Target, an XRE family transcriptional regulator from Hyphomicrobiales: MLHVTEEPIHPGCVLFDDFIADFGLTFDQVAADTGIERAALDGLQYGHGAITAEIALRLARYFSTTPEFWLNLQRTYDLALASKTATGIDQIRPVAAA

Starting binder, a 91-residue minibinder: SSEELARRLLEAAEAFVRALERRGYGDSALARFFREQIEQYKRRGASPRDLRASAREFRVPFRQPGLFEIPEEAREELDELDRVIEEILAQ

Modelled complex:
């Protein structure tokens, strides 16, 4: 799989490599057991879509993690991606304190 | 025991974060990730199931090269953390 070194790692890679594959599960099993749509799981594996709060709750129950673990991975990715792609952020002046 | 391993995991994770802070990496994404994981961990039980789940969460930076930049200056603390994680998961 081609990975661009400048692009942050999507949390779906963690889900697939460190959980689903490590437990020897298929995406069909995970979808059936968690209620997460198979298409959403497929998207996450390829770096599309997001771990929403509902997905985080379902994965946390299933893998015995906290839901915050999944959301922290998503937050890390979102901030890393936005930091590389957004423009004009450093032109924003912080609001003056009283 | 499970309780002993739980104490060792916390100690190793905190030592790693302190090493990052001492070496100027306290504002890094890696340090922020581990501080959050430590806070969640402190609120968890230490049953064997909970402990293995926590170890899997802490393991992520070792399994996903490029997710975080890992400074060489903290390698000793990282290696100790990795040893504790692997001991837990071997149970």
């Amino acid at each position: 799989m081609l990975h661009v070194t400048e692009e942050p790692i999507h949390p779906g890679c963690v889900l697939f490599d460190d959980f689903i594959a490590d437990f020897g599960l298929t995406f069909d099993q995970v979808a059936a057991d968690t209620g997460i749509e198979r298409a959403a799981l497929d998207g996450l594996q390829y770096g599309h879509g997001a771990i929403t709060a509902e997905i985080a709750l379902r994965l946390a129950r299933y893998f015995s993690t906290t839901p915050e673990f999944w959301l922290n991975l998503q937050r890390t990715y979102d901030l890393a991606l936005a930091s590389k792609t957004a423009t004009g952020i450093d032109q924003i002046r912080p609001v003056a304190a009283a | 025991s499970s309780e002993e391993l739980a104490r060792r995991l916390l100690e190793a994770a905190e030592a790693f974060v302190r090493a990052l802070e001492r070496r100027g990496y306290g504002d890094s994404a890696l340090a922020r990730f581990f501080r959050e994981q430590i806070e969640q961990y402190k609120r968890r039980g230490a049953s064997p199931r909970d402990l293995r789940a926590s170890a899997r969460e802490f393991r992520v930076p070792f399994r996903q090269p490029g997710l975080f930049e890992i400074p060489e200056e903290a390698r000793e603390e990282l290696d100790e953390l990795d040893r504790v994680i692997e001991e837990i998961l071997a149970q």

The site centered on a hydrophobic patch formed by the target's V14, F69 and L73, flanked by acidic D17, D18 and D22 and by a polar loop, S64 to T66. In the starting binder, F33 on helix 2 and V60 on helix 3 covered the patch, R56, R59 and R63 faced the acids, and Q40, R44 and E57 met the loop. All structures and outcomes here are a model's predictions, plausible but untested by experiment.

The first mutant, Q37R/Q40H/R44H, was strongly disfavored by the calculation. On binder helix 2, R37 only grazed the target, and H40 kept target T66 but lost E68. In the following loop, H44 gave up arginine's packing and its hydrogen bond to the target's S64 backbone, perhaps because histidine was too short to reach.

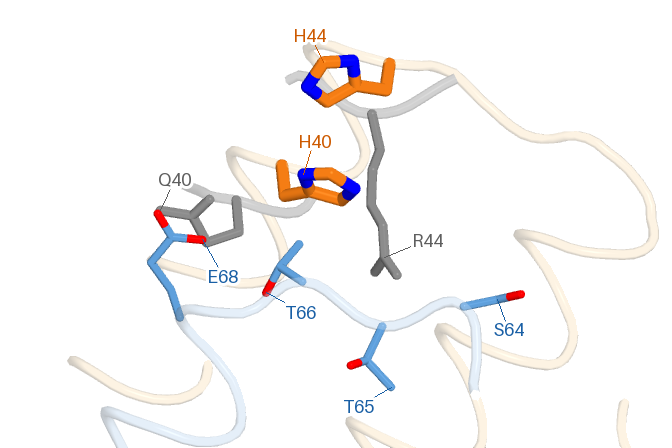
Q40H and R44H beside target S64, T65, T66 and E68, with old side chains gray, new ones orange and target residues blue. In every panel, a dashed line is a polar contact in that particular model; a bond that most other predictions lack is treated as absent in the text.

Q37Y alone was disfavored relative to the start. Tyrosine packed against target F69, which glutamine had only brushed, but the binder's F33 lost that same partner, and its R56 and R59 also lost contacts. The new ring may have competed with F33.

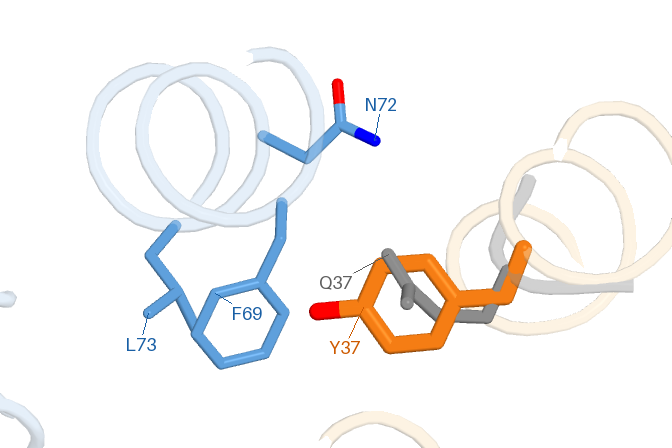
Q37Y near target F69, N72 and L73.

The calculation strongly disfavored A53S/E57T/P65V. On helix 3, S53 gained a hydrogen bond to the target's F63 backbone, but the shorter T57 lost glutamate's packing against target T65 and its bond to the T66 backbone. V65, in a binder loop, had no lasting contact. The binder also shifted on the target, and no single change could be blamed.

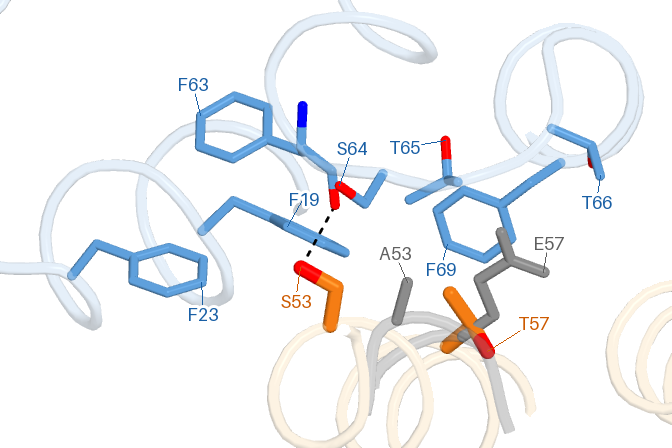
E57T and A53S with target F63 to T66 and F69.

E57W/L67M/F68L was also strongly disfavored. The model could not place this mutant reliably, so its contacts were unknown. The changes had replaced the glutamate bonded to target T66 with a bulky ring and altered the loop residues resting on target I9 and T76.

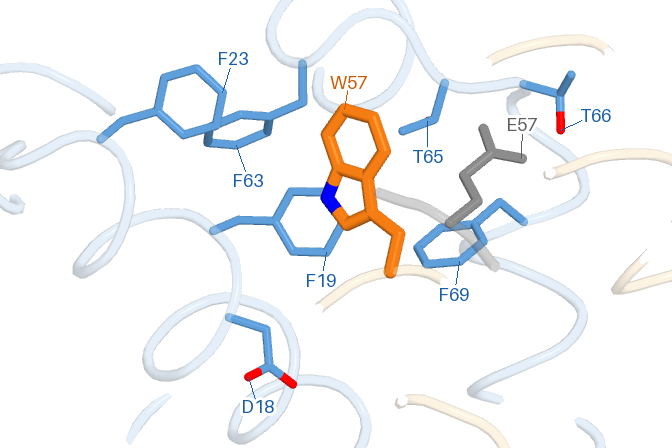
E57W among target F19, F23, F63, T65, T66 and F69.

S28Y/R32D/L78E was favored by the calculation and became the current lead. None of the old side chains had held the target steadily. Now Y28, in the loop before helix 2, lay against target H3, and D32 formed a salt bridge with target R75, whose charge the old arginine had shared. The binder's D27 and A29 also made backbone hydrogen bonds with H3, while E78 on helix 4 stayed out of the interface. Engaging the target's N-terminus plausibly helped, though the changes were not tested separately.

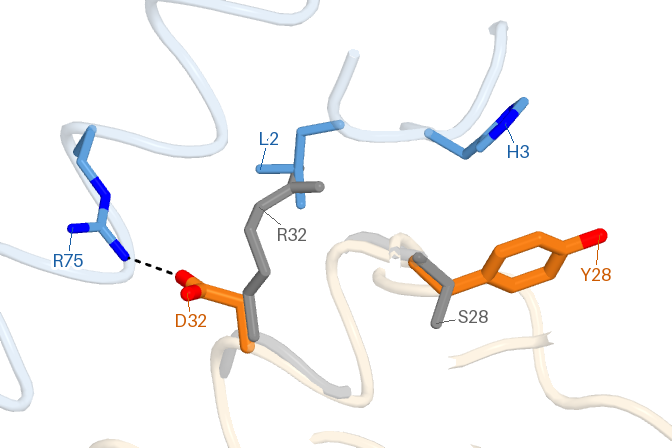
S28Y and R32D with target L2, H3 and R75.

Against the current lead, R49S/R56Y/V60Y was strongly disfavored, and no dependable binding arrangement emerged. R49 had hydrogen-bonded to target S64, R56 had lain on target F23, and V60 had sat against target V14 and F69. Tyrosine may have been too large for the valine's place.

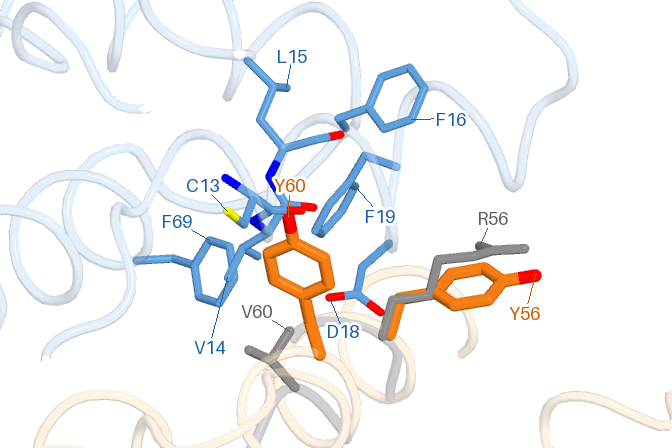
V60Y and R56Y laid onto the earlier design's pose, near target V14, D18, F19 and F69.

The single change A53G was favored and joined the current lead. Alanine had packed against target S64, whereas glycine only skimmed F63, S64 and T65, and the binder's D32 lost its salt bridge. These contacts did not explain the gain. Glycine usually destabilizes a helix, but removing the methyl group may have eased the fit against the target loop.

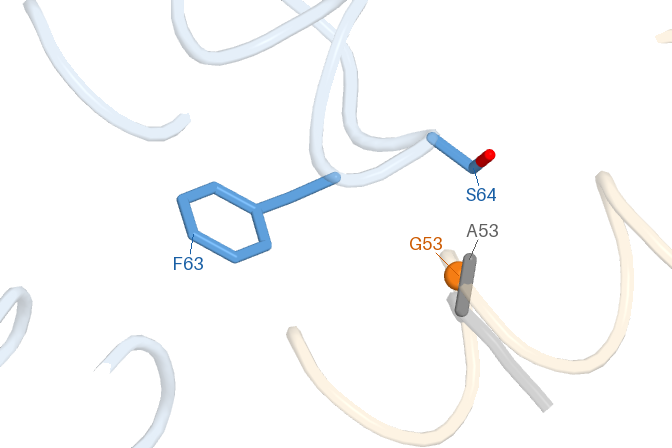
A53G opposite target F63 and S64.

The calculation favored F16V/Q37M, and both changes were carried forward. V16 on helix 1, like the phenylalanine before it, had no stable target contact. M37 packed against target F69, as Q37 had come to do, but offered the ring a flexible, nonpolar partner. The binder's D32 regained target R75 and bonded to N72, and its F33 picked up target L73. Either change could have contributed.

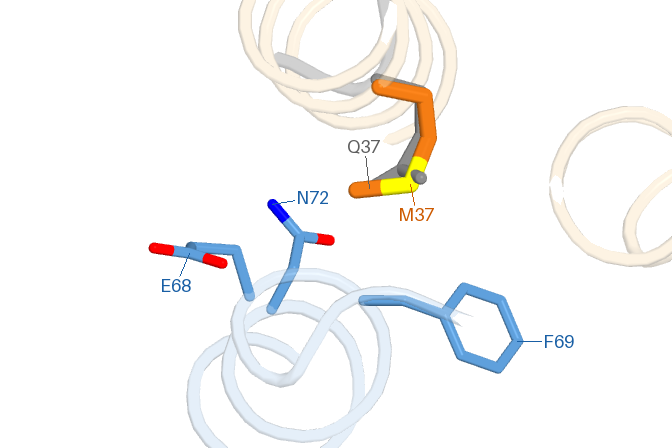
Q37M beside target E68, F69 and N72.

M37K/Q64Y/L67M was strongly disfavored against this new lead. In the loop after helix 3, Y64 turned glancing contacts into packing and a hydrogen bond to the target's C13 backbone, and M67 added target L73. However, the charged K37 scarcely reached target F69, and the backbone bonds to target H3 disappeared. Those losses may have outweighed the gains.

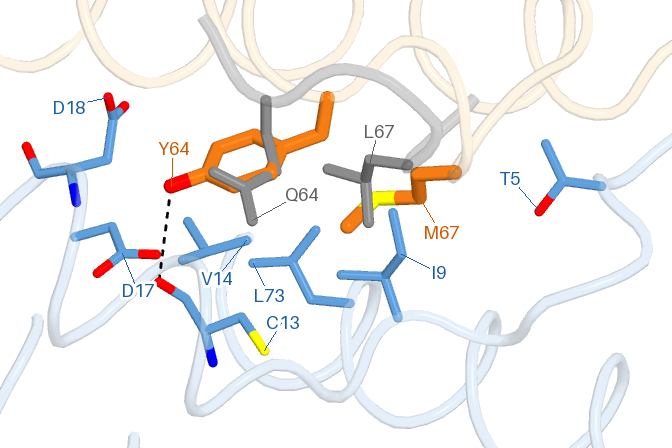
Q64Y and L67M with target I9, C13, V14, D18 and L73.

The mutant D32F/R49A/L67K was strongly disfavored by the calculation. F32 rested on target L2 and R75 but could not reproduce aspartate's salt bridge or its hydrogen bond to target N72. A49 nearly let go of target S64, and the binder's F33 lost target F69. K67 kept target I9 and bonded through its backbone to E6, apparently too little compensation.

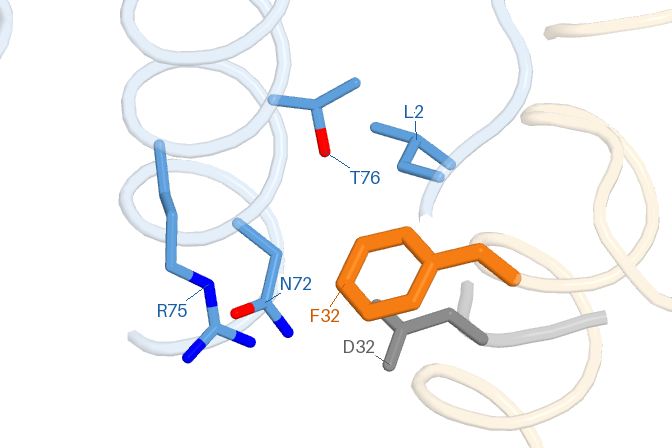
D32F near target L2, N72, R75 and T76.

V60M/Q64Y was disfavored. M60 kept valine's partners and spread onto target D18 and F19, while Y64 packed against target I9 and C13 and hydrogen-bonded to D17. The binder's R59 lost its bond to the target's D18 backbone, but otherwise the richer contacts gave little hint of why this mutant fell behind.

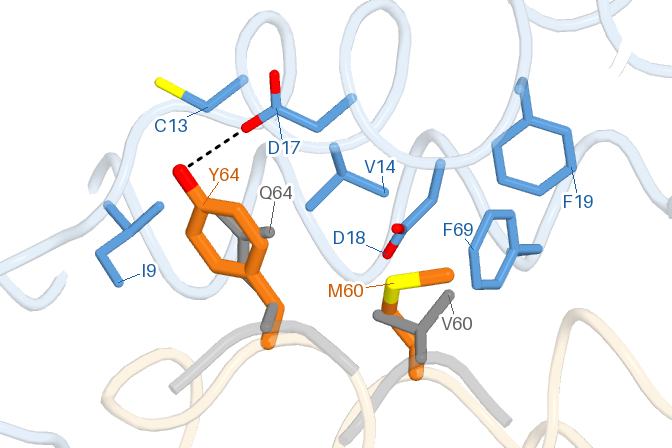
Q64Y and V60M with target I9, C13, V14, D17, D18, F19 and F69.

The calculation strongly disfavored Y28T/G53K/V60I and could not settle on a complex. The changes removed the ring that lay on target H3, put a long side chain opposite target S64 and enlarged the residue facing target V14 and F69. Crowding along helix 3 was one possible cause.

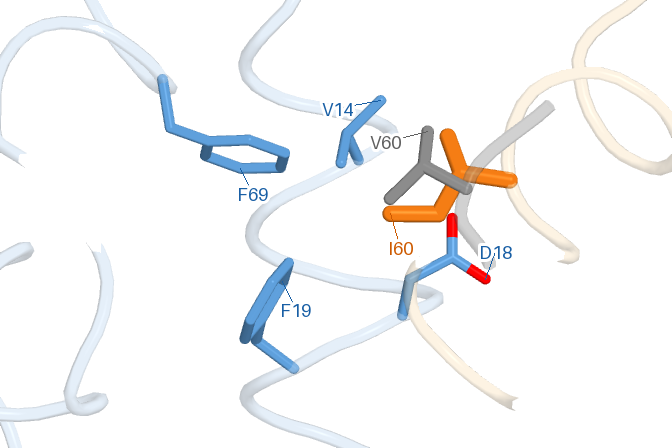
V60I near target V14, D18, F19 and F69.

E57Q/R63E, both on helix 3, was strongly disfavored. Q57 kept glutamate's packing and its bond to the target's T66 backbone but lost the bond to that threonine's side chain. E63 replaced salt bridges to target D18 and D22 with a negative charge close to D18. Repulsion probably hurt, although its share was not isolated.

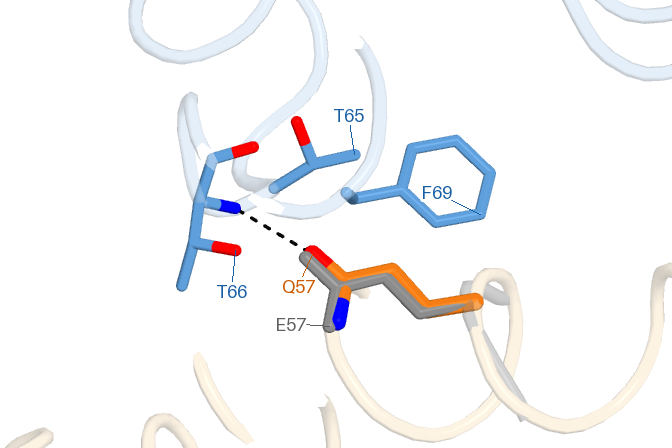
E57Q against target T65, T66 and F69.

Y28T/R59K/V60Y was strongly disfavored and yielded no trustworthy placement. Besides removing the ring on target H3, it altered the arginine that engaged target D18 and D22 and again put tyrosine where valine had met target V14 and F69. The result was consistent with limited room at binder position 60, without proving it.

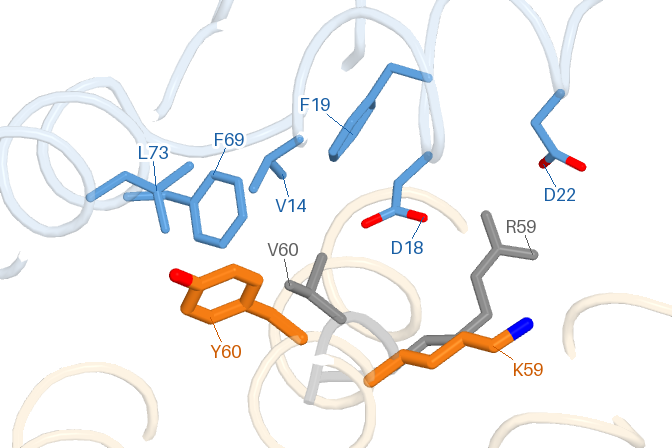
V60Y and R59K with target V14, D18, D22 and F69.

On its own, M37Y was strongly disfavored by the calculation. Tyrosine kept the packing against target F69, bonded to its backbone and reached N72. Meanwhile, the binder's D27 and A29 lost their hold on the target's N-terminus. As with Q37Y, a rigid ring here seemed to gain local contacts at the expense of others.

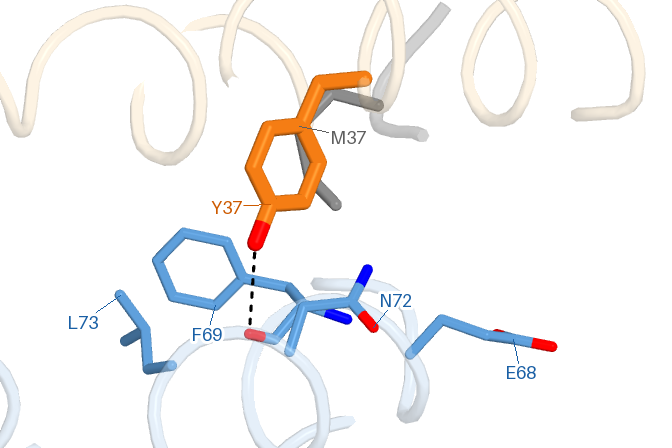
M37Y beside target E68, F69, N72 and L73.

The calculation strongly disfavored Y28E/E57M. E28 left target H3 and merely brushed M1, and the neighboring backbone bonds to H3 were lost too. M57 still packed against target T65 and F69 but had no side-chain oxygen to accept hydrogen bonds from T66. Both ends of the change therefore removed polar anchors, which likely explained the result.

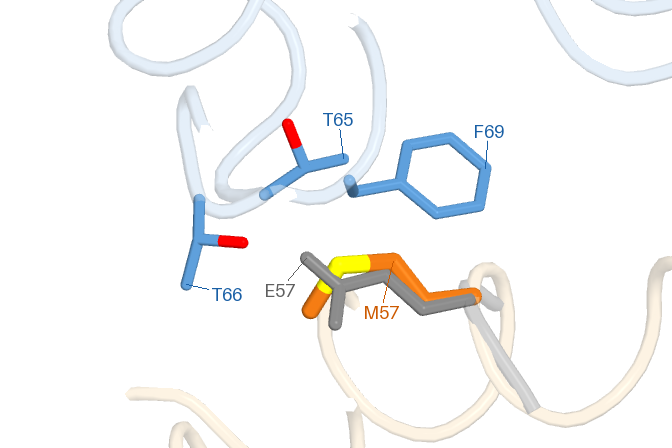
E57M against target T65, T66 and F69.

The best design overall carried F16V, S28Y, R32D, Q37M, A53G and L78E, and the calculation strongly favored it over the start.

Final binder: SSEELARRLLEAAEAVVRALERRGYGDYALADFFREMIEQYKRRGASPRDLRGSAREFRVPFRQPGLFEIPEEAREEEDELDRVIEEILAQ

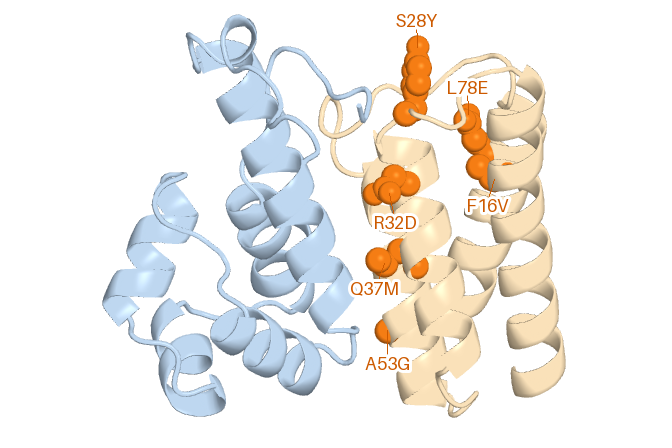
The final complex, with the target pale blue, the binder pale orange and side chains that differ from the start as orange spheres.

For this target, the predictions favored a closely fitted nonpolar center, with binder F33, M37 and V60 covering target V14, F69 and L73, and glycine at binder position 53. Around it they favored matched polar groups: binder R59 and R63 facing target D18 and D22, binder D32 facing target R75, and binder R44 and E57 hydrogen-bonding to the target's S64 to T66 loop. An aromatic residue at binder position 28 went with backbone pairing to target H3. Most of these preferences were inferred from combined changes.

The clearest thing to avoid was tyrosine at binder position 37. Every mutant that enlarged V60, replaced E57 or reversed the charge of R63 was also disfavored, and extra local contacts were a poor guide to predicted binding when existing anchors were lost.